# Shaping a minibinder for acylphosphatase

Our target was acylphosphatase from Limosilactobacillus.

Target sequence: MGLQCLKIIVHGQVQGVGFRYGTLQIANRLTITGTVQNLSDGTVKIIAEGNHSSLEKFIHLIKTEPTPFARVADLQIEELPPYHYQLFMIK

Starting minibinder: GKSRLERLIEIADKYMTPEEKKRFIKKVVEEGGPNKDIDLEIALVEIYYALKGNPEALKEIEKLV

Predicted complex (target, then binder):
């Protein structure tokens, strides 16, 4: 089985700067499903589901600031059981 | 007070041609939705890429970030 699911907490200048939209564009390009949402502590939570190589590319692009105004300082990544998300959604 | 989205639309009015402005508004409306907080994020990304060759416009956009 090749399906992996990751929870990613993104720290930095990442809210109100186009980051959720940039993340959606990257996820759709890589056939990643899941969600992205702002949390009340100023971080962004991403649930990203896909194959290993697509998730590696996804993480790389997220770390390199997917919009011109976002600055990613750190990622915390945890593996989750696969859920079988149908699409990528902004929450 | 004017929202950040309203201010971004004013920047688009000031620096874009009528044709560019139509495309910008269409993208925000079509990719946004009835719930408005994502419209701001779409507008920020799209306006940056439309106006990144104009330093005065970029200065105004950066004040809203």
């Amino acid at each position: 089985m090749g399906l992996q699911c990751l929870k990613i907490i993104v720290h930095g200048q990442v809210q109100g700067v186009g980051f959720r939209y940039g993340t959606l564009q990257i996820a759709n390009r890589l056939t990643i499903t899941g969600t992205v949402q702002n949390l009340s502590d100023g971080t962004v939570k991403i649930i990203a589901e896909g194959n290993h190589s697509s998730l590696e590319k996804f993480i790389h692009l997220i770390k390199t600031e997917p919009t011109p105004f976002a600055r990613v300082a750190d990622l915390q990544i945890e593996e989750l059981p696969p859920y079988h998300y149908q699409l990528f959604m902004i929450k | 007070g004017k929202s950040r989205l309203e201010r971004l639309i004013e920047i688009a009015d000031k620096y874009m041609t009528p044709e560019e402005k139509k495309r910008f508004i269409k993208k925000v409306v079509e990719e946004g939705g009835p719930n408005k907080d994502i419209d701001l994020e779409i507008a920020l990304v799209e306006i940056y890429y439309a106006l990144k060759g104009n330093p005065e416009a970029l200065k105004e956009i950066e004040k809203l970030v």

Every structure and binding outcome here came from prediction, with nothing measured in a laboratory.

## 1. Positions 38 and 41

We began with two binder substitutions, I to F at position 38 and E to D at position 41. The isoleucine had rested on target I90. The glutamate had packed against target G18 and R20, salt-bridged R20, and hydrogen-bonded to the backbone of F19, R20 and Y21.

The modelled interaction got stronger, making this the incumbent, the best design so far and the base for further substitutions. The phenylalanine reached target R20 and Y21 as well as I90. The aspartate kept the salt bridge and bonded to the backbone of G18 and R20. The ring's wider coverage may have helped, but neither change was tested alone.

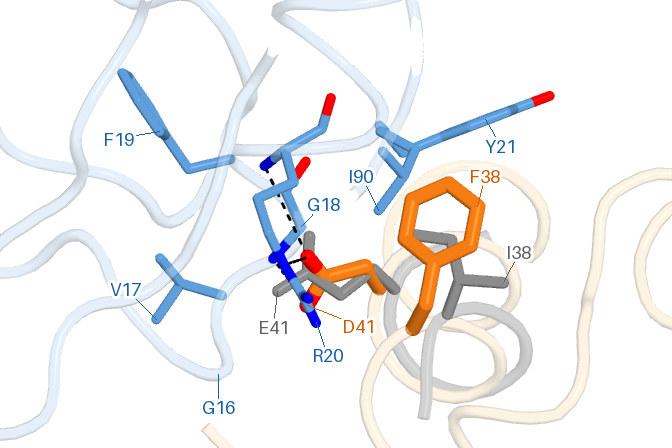
Binder substitutions I to F at position 38 and E to D at position 41 near target G18, R20, Y21 and I90, with old side chains gray, new ones orange and target residues blue. Throughout, dashed lines are the polar contacts of just the one model drawn; the description keeps to bonds found in a majority of the models.

## 2. Positions 41 and 48

Next came D to E at position 41 and Y to E at position 48. The aspartate had held target G18 and R20, while the tyrosine lay against P68 and F69.

This pair was expected to hurt badly, and no reliable binding arrangement emerged. Replacing a ring with a charge beside those nonpolar residues was a plausible cause, though position 41 could have contributed.

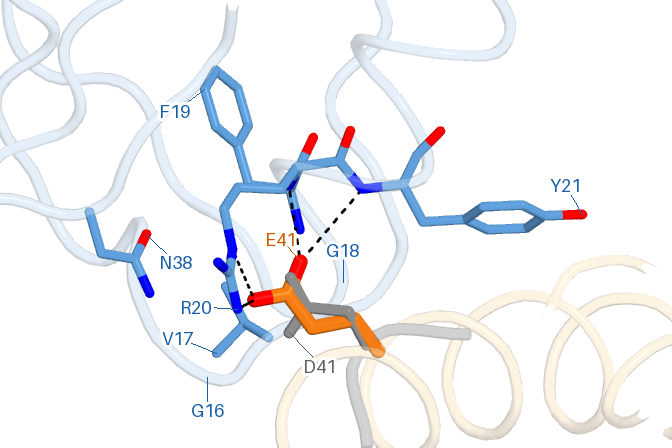
D to E at binder position 41, near target G18, R20 and N38.

## 3. Positions 37 and 44

This design combined D to S at position 37 with L to M at position 44. The aspartate had made a salt bridge and a backbone hydrogen bond with target R20, and the leucine had touched target V17 and F69.

The modelled interaction weakened. Methionine kept the same partners, and serine still hydrogen-bonded to R20 but could not pair with its charge, which perhaps explained the loss.

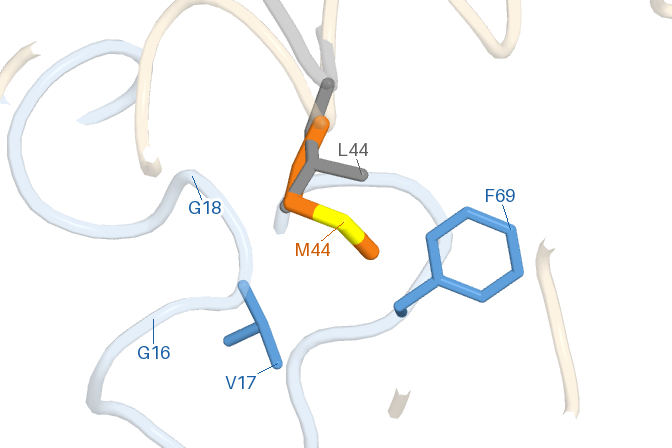
L to M at binder position 44, beside target V17 and F69.

## 4. Positions 37 and 44

What about D to V at position 37 and L to F at position 44? Again, the outgoing aspartate had engaged target R20, and the leucine V17 and F69.

The modelled interaction got much weaker, and the binder could not be placed with confidence. Valine offered R20 no charge, and phenylalanine may have been too bulky for leucine's space.

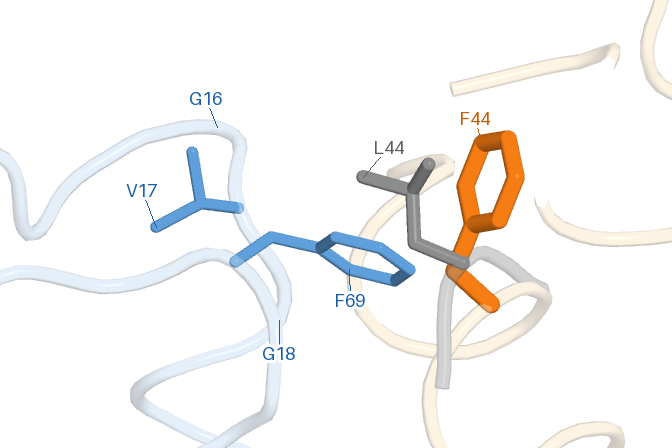
L to F at binder position 44, beside target V17 and F69.

## 5. Position 27

Here there was one substitution, K to V at position 27, in the binder's second helix. The lysine had only grazed target Y21.

It was expected to hurt greatly. Valine grazed Y21 too, while binder Y49 lost its contact with target P68. The local contacts did not explain such a drop, although valine's low helix propensity might have disturbed the fold.

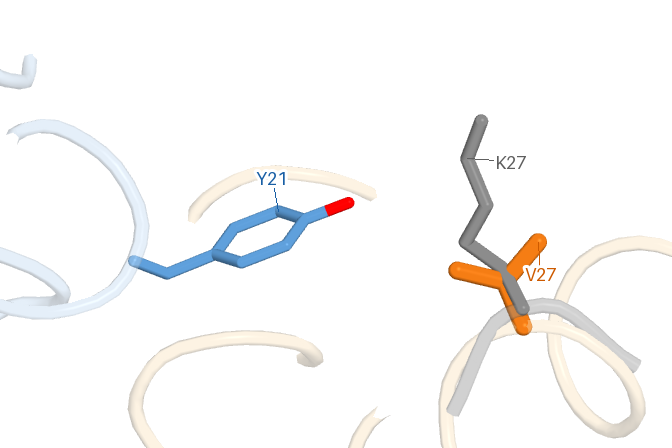
K to V at binder position 27, near target Y21.

## 6. Position 41

Then came D to W at position 41, replacing the aspartate that bonded to the target backbone at G18 and R20 and paired with R20's charge.

The modelled interaction became far weaker, with no dependable pose. A large, neutral ring presumably could neither fit this site nor accept the hydrogen bonds that a carboxylate did.

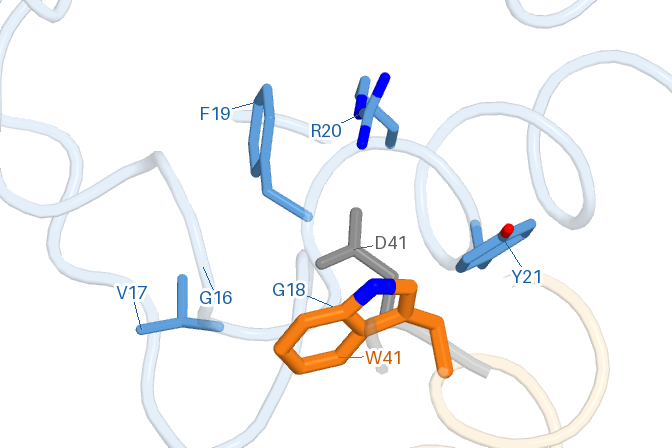
D to W at binder position 41, alongside target G16 through Y21.

## 7. Positions 27, 41, 44 and 65

This design carried K to E at position 27, D to T at position 41, L to M at position 44 and V to H at position 65. On the target, the lysine had brushed Y21, the aspartate had held G18 and R20, and the leucine and valine had shared V17 and F69.

Together they were expected to hurt severely. The binder's placement became uncertain. Losing the charge at position 41 was one suspect among several.

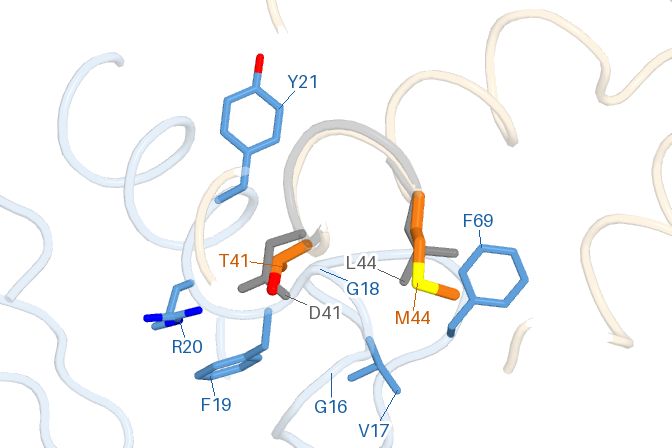
D to T at binder position 41 and L to M at position 44, overlaid on the incumbent's pose near target V17, R20 and F69.

## 8. Position 42

With I to V at position 42, a side chain that leaned on target Y21 became one carbon smaller.

That was expected to help, and the valine joined the incumbent. It still packed against Y21, so the contacts gave no clear reason. Possibly the smaller group let the target's ring settle more comfortably.

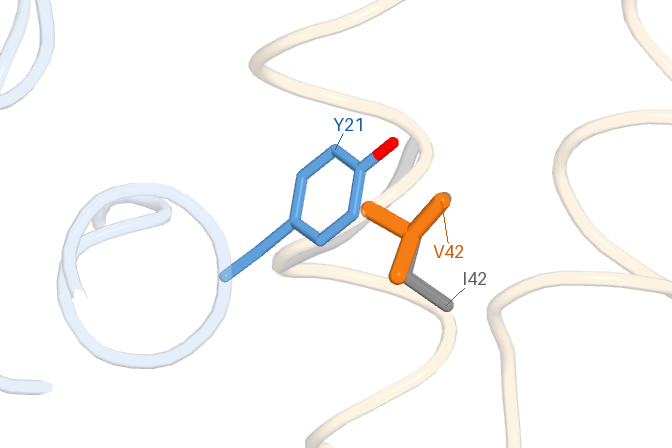
I to V at binder position 42, beside target Y21.

## 9. Position 1

At the binder's amino terminus came G to M at position 1. The glycine had made no lasting contact with the target.

The modelled interaction strengthened, so methionine was carried forward. It had no stable target partner either, but binder N35 now touched target I90 and K91, and binder K36 gained a backbone hydrogen bond to target R20. Any benefit was presumably indirect.

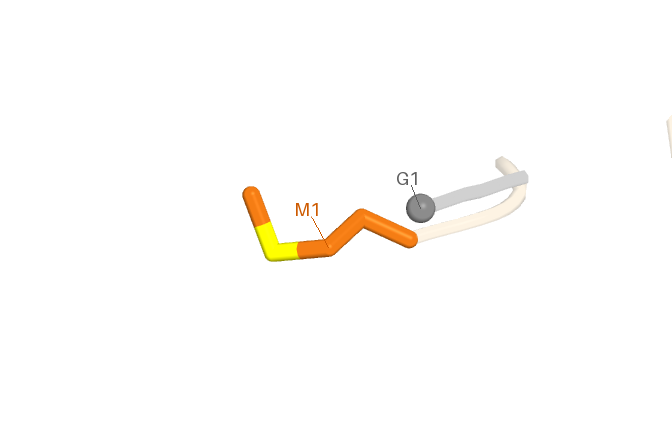
G to M at binder position 1, with no target residue near enough to show.

## 10. Positions 31, 36, 48 and 61

Here we had E to Q at position 31, K to G at position 36, Y to A at position 48 and I to K at position 61. The glutamate had touched target Y21, and the lysine had made that backbone bond to R20. The tyrosine had covered target P68 and F69, with the isoleucine also on F69.

The modelled interaction weakened sharply, leaving no trustworthy pose. Stripping nonpolar cover from F69 may have mattered, as may putting flexible glycine in a helix.

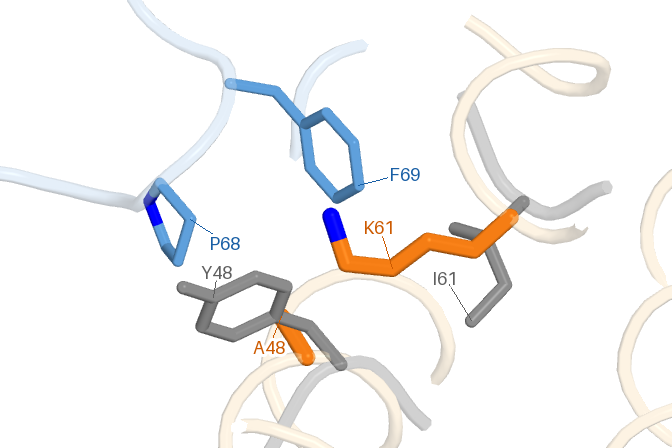
Y to A at binder position 48 and I to K at position 61, near target P68 and F69.

## 11. Positions 37, 44, 46 and 62

The next design had D to Q at position 37, L to Q at position 44, E to R at position 46 and E to N at position 62. Binder D37 and E62 had only skimmed target R20 and F69, respectively. The leucine had sat on target V17 and F69, and binder E46 had packed against and hydrogen-bonded to target Y21.

This set was expected to hurt a great deal. No convincing complex emerged, perhaps because position 44 turned polar and position 46 reversed its charge.

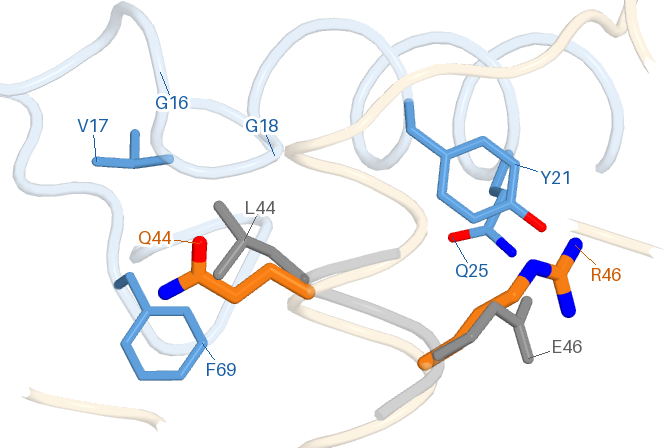
L to Q at binder position 44 and E to R at position 46, overlaid on the incumbent's pose near target V17, Y21 and F69.

## 12. Positions 41 and 46

Two acids were replaced through D to G at position 41 and E to A at position 46. The first had engaged target G18 and R20, the second target Y21.

The result was a much weaker modelled interaction. Glycine hardly reached G18, and alanine found no consistent partner. Binder E31 gained a hydrogen bond to Y21, apparently too little to offset the lost salt bridge and hydrogen bonds.

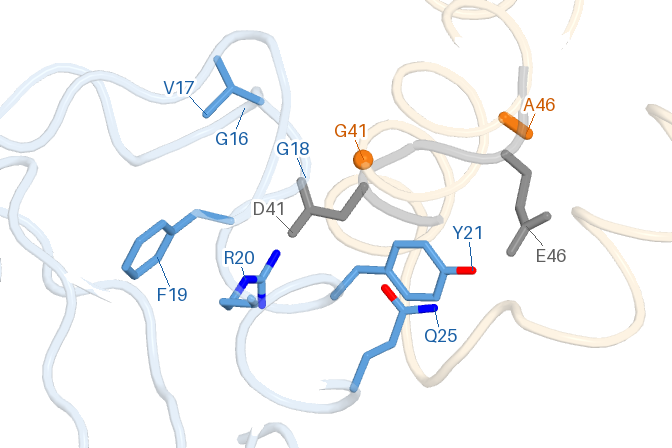
D to G at binder position 41 and E to A at position 46, near target G18, R20 and Y21.

## 13. Positions 38 and 46

This time E to A at position 46 came with F to P at position 38. The glutamate had bonded to target Y21, and the phenylalanine had spanned R20, Y21 and I90.

The pair was expected to hurt heavily, and the binding geometry was left in doubt. Proline removed the aromatic surface and may have distorted the third helix, while alanine could not supply glutamate's hydrogen bond.

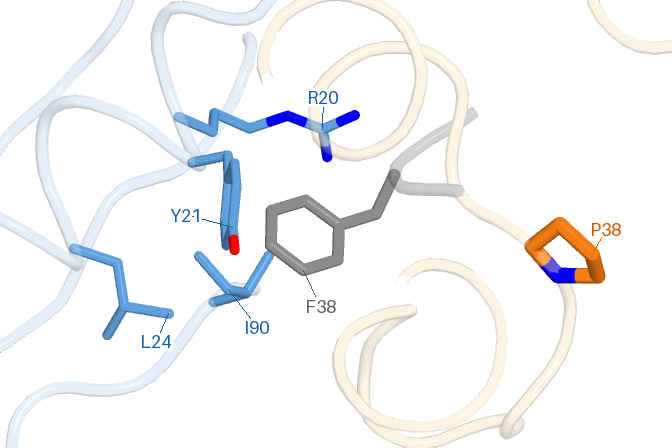
F to P at binder position 38, overlaid on the incumbent's pose near target R20, Y21 and I90.

## 14. Position 41

What did D to E at position 41 do alone? The aspartate had packed against target G18, bonded to its backbone and salt-bridged R20.

The modelled interaction got far weaker. Yet glutamate kept the salt bridge and bonded to the target backbone at F19, R20 and Y21. Elsewhere, binder E31 stopped packing against target Y21, and binder N35 left target I90 and K91. In these surroundings, the longer side chain may have shifted the binder.

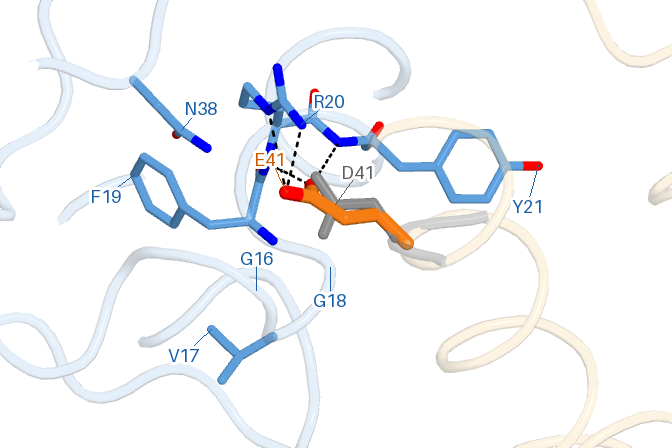
D to E at binder position 41, near target G18, F19, R20 and Y21.

## 15. Positions 35, 37, 48 and 61

This design brought N to W at position 35, D to E at position 37, Y to T at position 48 and I to M at position 61. On the target, the asparagine had touched I90 and K91, the aspartate had grazed R20, the tyrosine had covered P68 and F69, and the isoleucine had met F69.

These were expected to hurt substantially, and the prediction settled on no clear pose. Losing the ring at position 48 was again a possible cause, though not isolated.

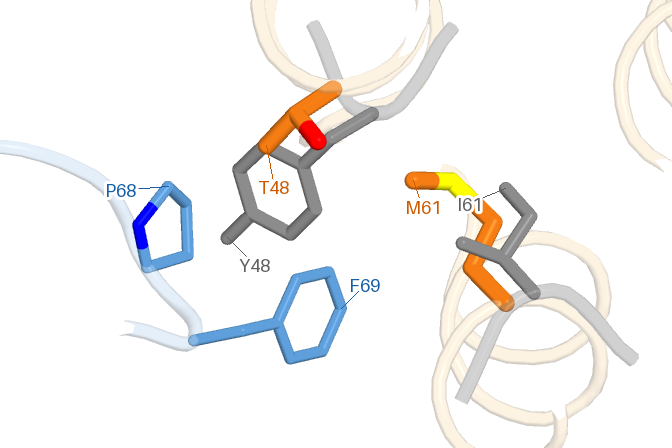
Y to T at binder position 48 and I to M at position 61, near target P68 and F69.

## 16. Positions 35, 42, 45 and 49

Next were N to A at position 35, V to T at position 42, V to L at position 45 and Y to H at position 49. Their respective target partners had been I90 and K91; Y21; G18, Y21 and T67; and P68.

The modelled interaction weakened markedly. Alanine kept only K91, threonine stayed on Y21, leucine traded G18 for P68, and histidine made no persistent contact. Several packing losses probably added up.

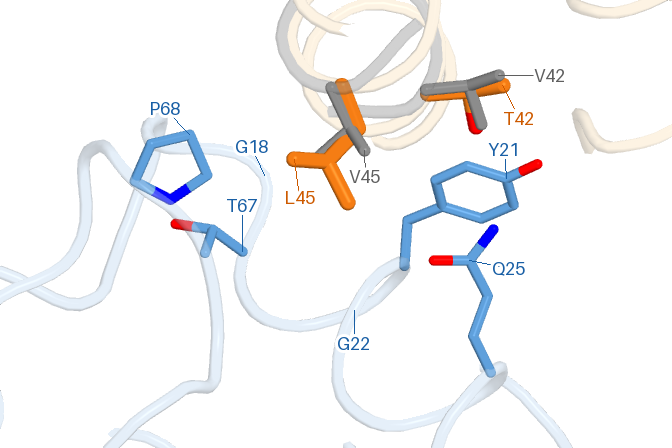
V to T at binder position 42 and V to L at position 45, near target G18, Y21, T67 and P68.

## 17. Positions 39, 40, 41 and 45

Along the third helix came D to S at position 39, L to F at position 40, D to E at position 41 and V to I at position 45. The first two residues had lacked regular target partners. Binder D41 had held target G18 and R20, and the valine had touched G18, Y21 and T67.

The combination was expected to help, and it became the incumbent. Serine found no partner, phenylalanine brushed target G16, and isoleucine kept valine's contacts. Glutamate salt-bridged R20 and bonded to the backbone of F19 and R20. Since glutamate alone had fared so poorly, its new neighbors probably accommodated it or outweighed its cost.

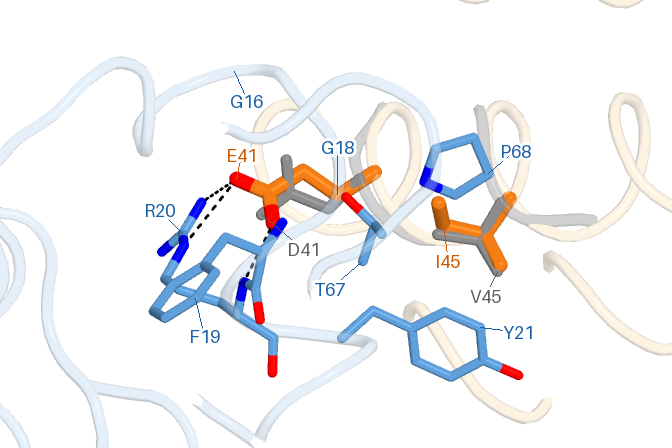
D to E at binder position 41 and V to I at position 45, near target G18, R20, Y21 and T67.

## 18. Position 44

With L to H at position 44, a polar ring replaced the leucine lying against target V17 and F69.

The modelled interaction got much weaker. Histidine kept F69 but lost V17, suggesting that it suited this nonpolar patch poorly.

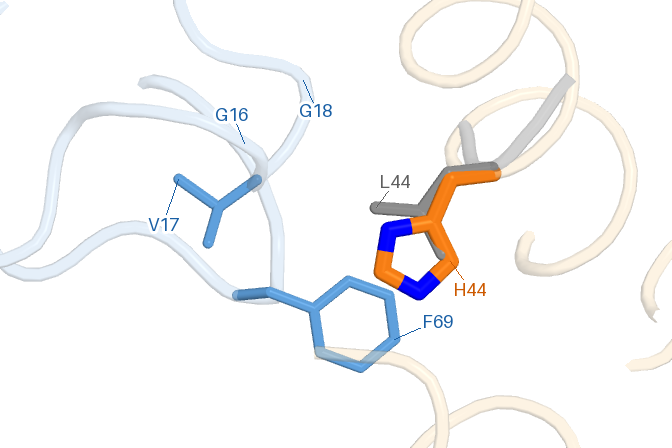
L to H at binder position 44, beside target V17 and F69.

## What the predictions favored

The best overall was design 17, with a modelled interaction far stronger than the start's and a confidently predicted interface. It carried the new binder residues M1, F38, S39, F40, E41, V42 and I45.

Final sequence: MKSRLERLIEIADKYMTPEEKKRFIKKVVEEGGPNKDFSFEVALIEIYYALKGNPEALKEIEKLV

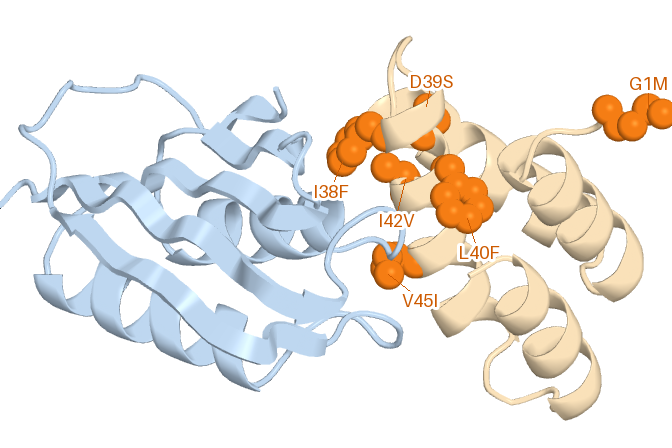
The final complex, with the target pale blue, the binder pale orange and side chains that differ from the start as orange spheres.

So what did this target want? The predictions favored an acid at binder position 41, meeting target R20 and the nearby backbone, with the choice of aspartate or glutamate apparently depending on its neighbors. Around it they favored another acid at 37 for R20, an aromatic ring at 38 across R20, Y21 and I90, and, against Y21, a small valine at 42, valine or isoleucine at 45 and a hydrogen-bonding glutamate at 46.

For the target's nonpolar V17, P68 and F69, they favored leucine at binder position 44, supported by tyrosines at 48 and 49 and aliphatic residues at 61 and 65. Many of these preferences rested on contacts and grouped substitutions, so they remained tentative.

The predictions argued against removing the acid at 41, putting polar residues at 44 or placing valine at 27, and, less certainly, against losing the rings at 38 and 48 or the glutamate at 46.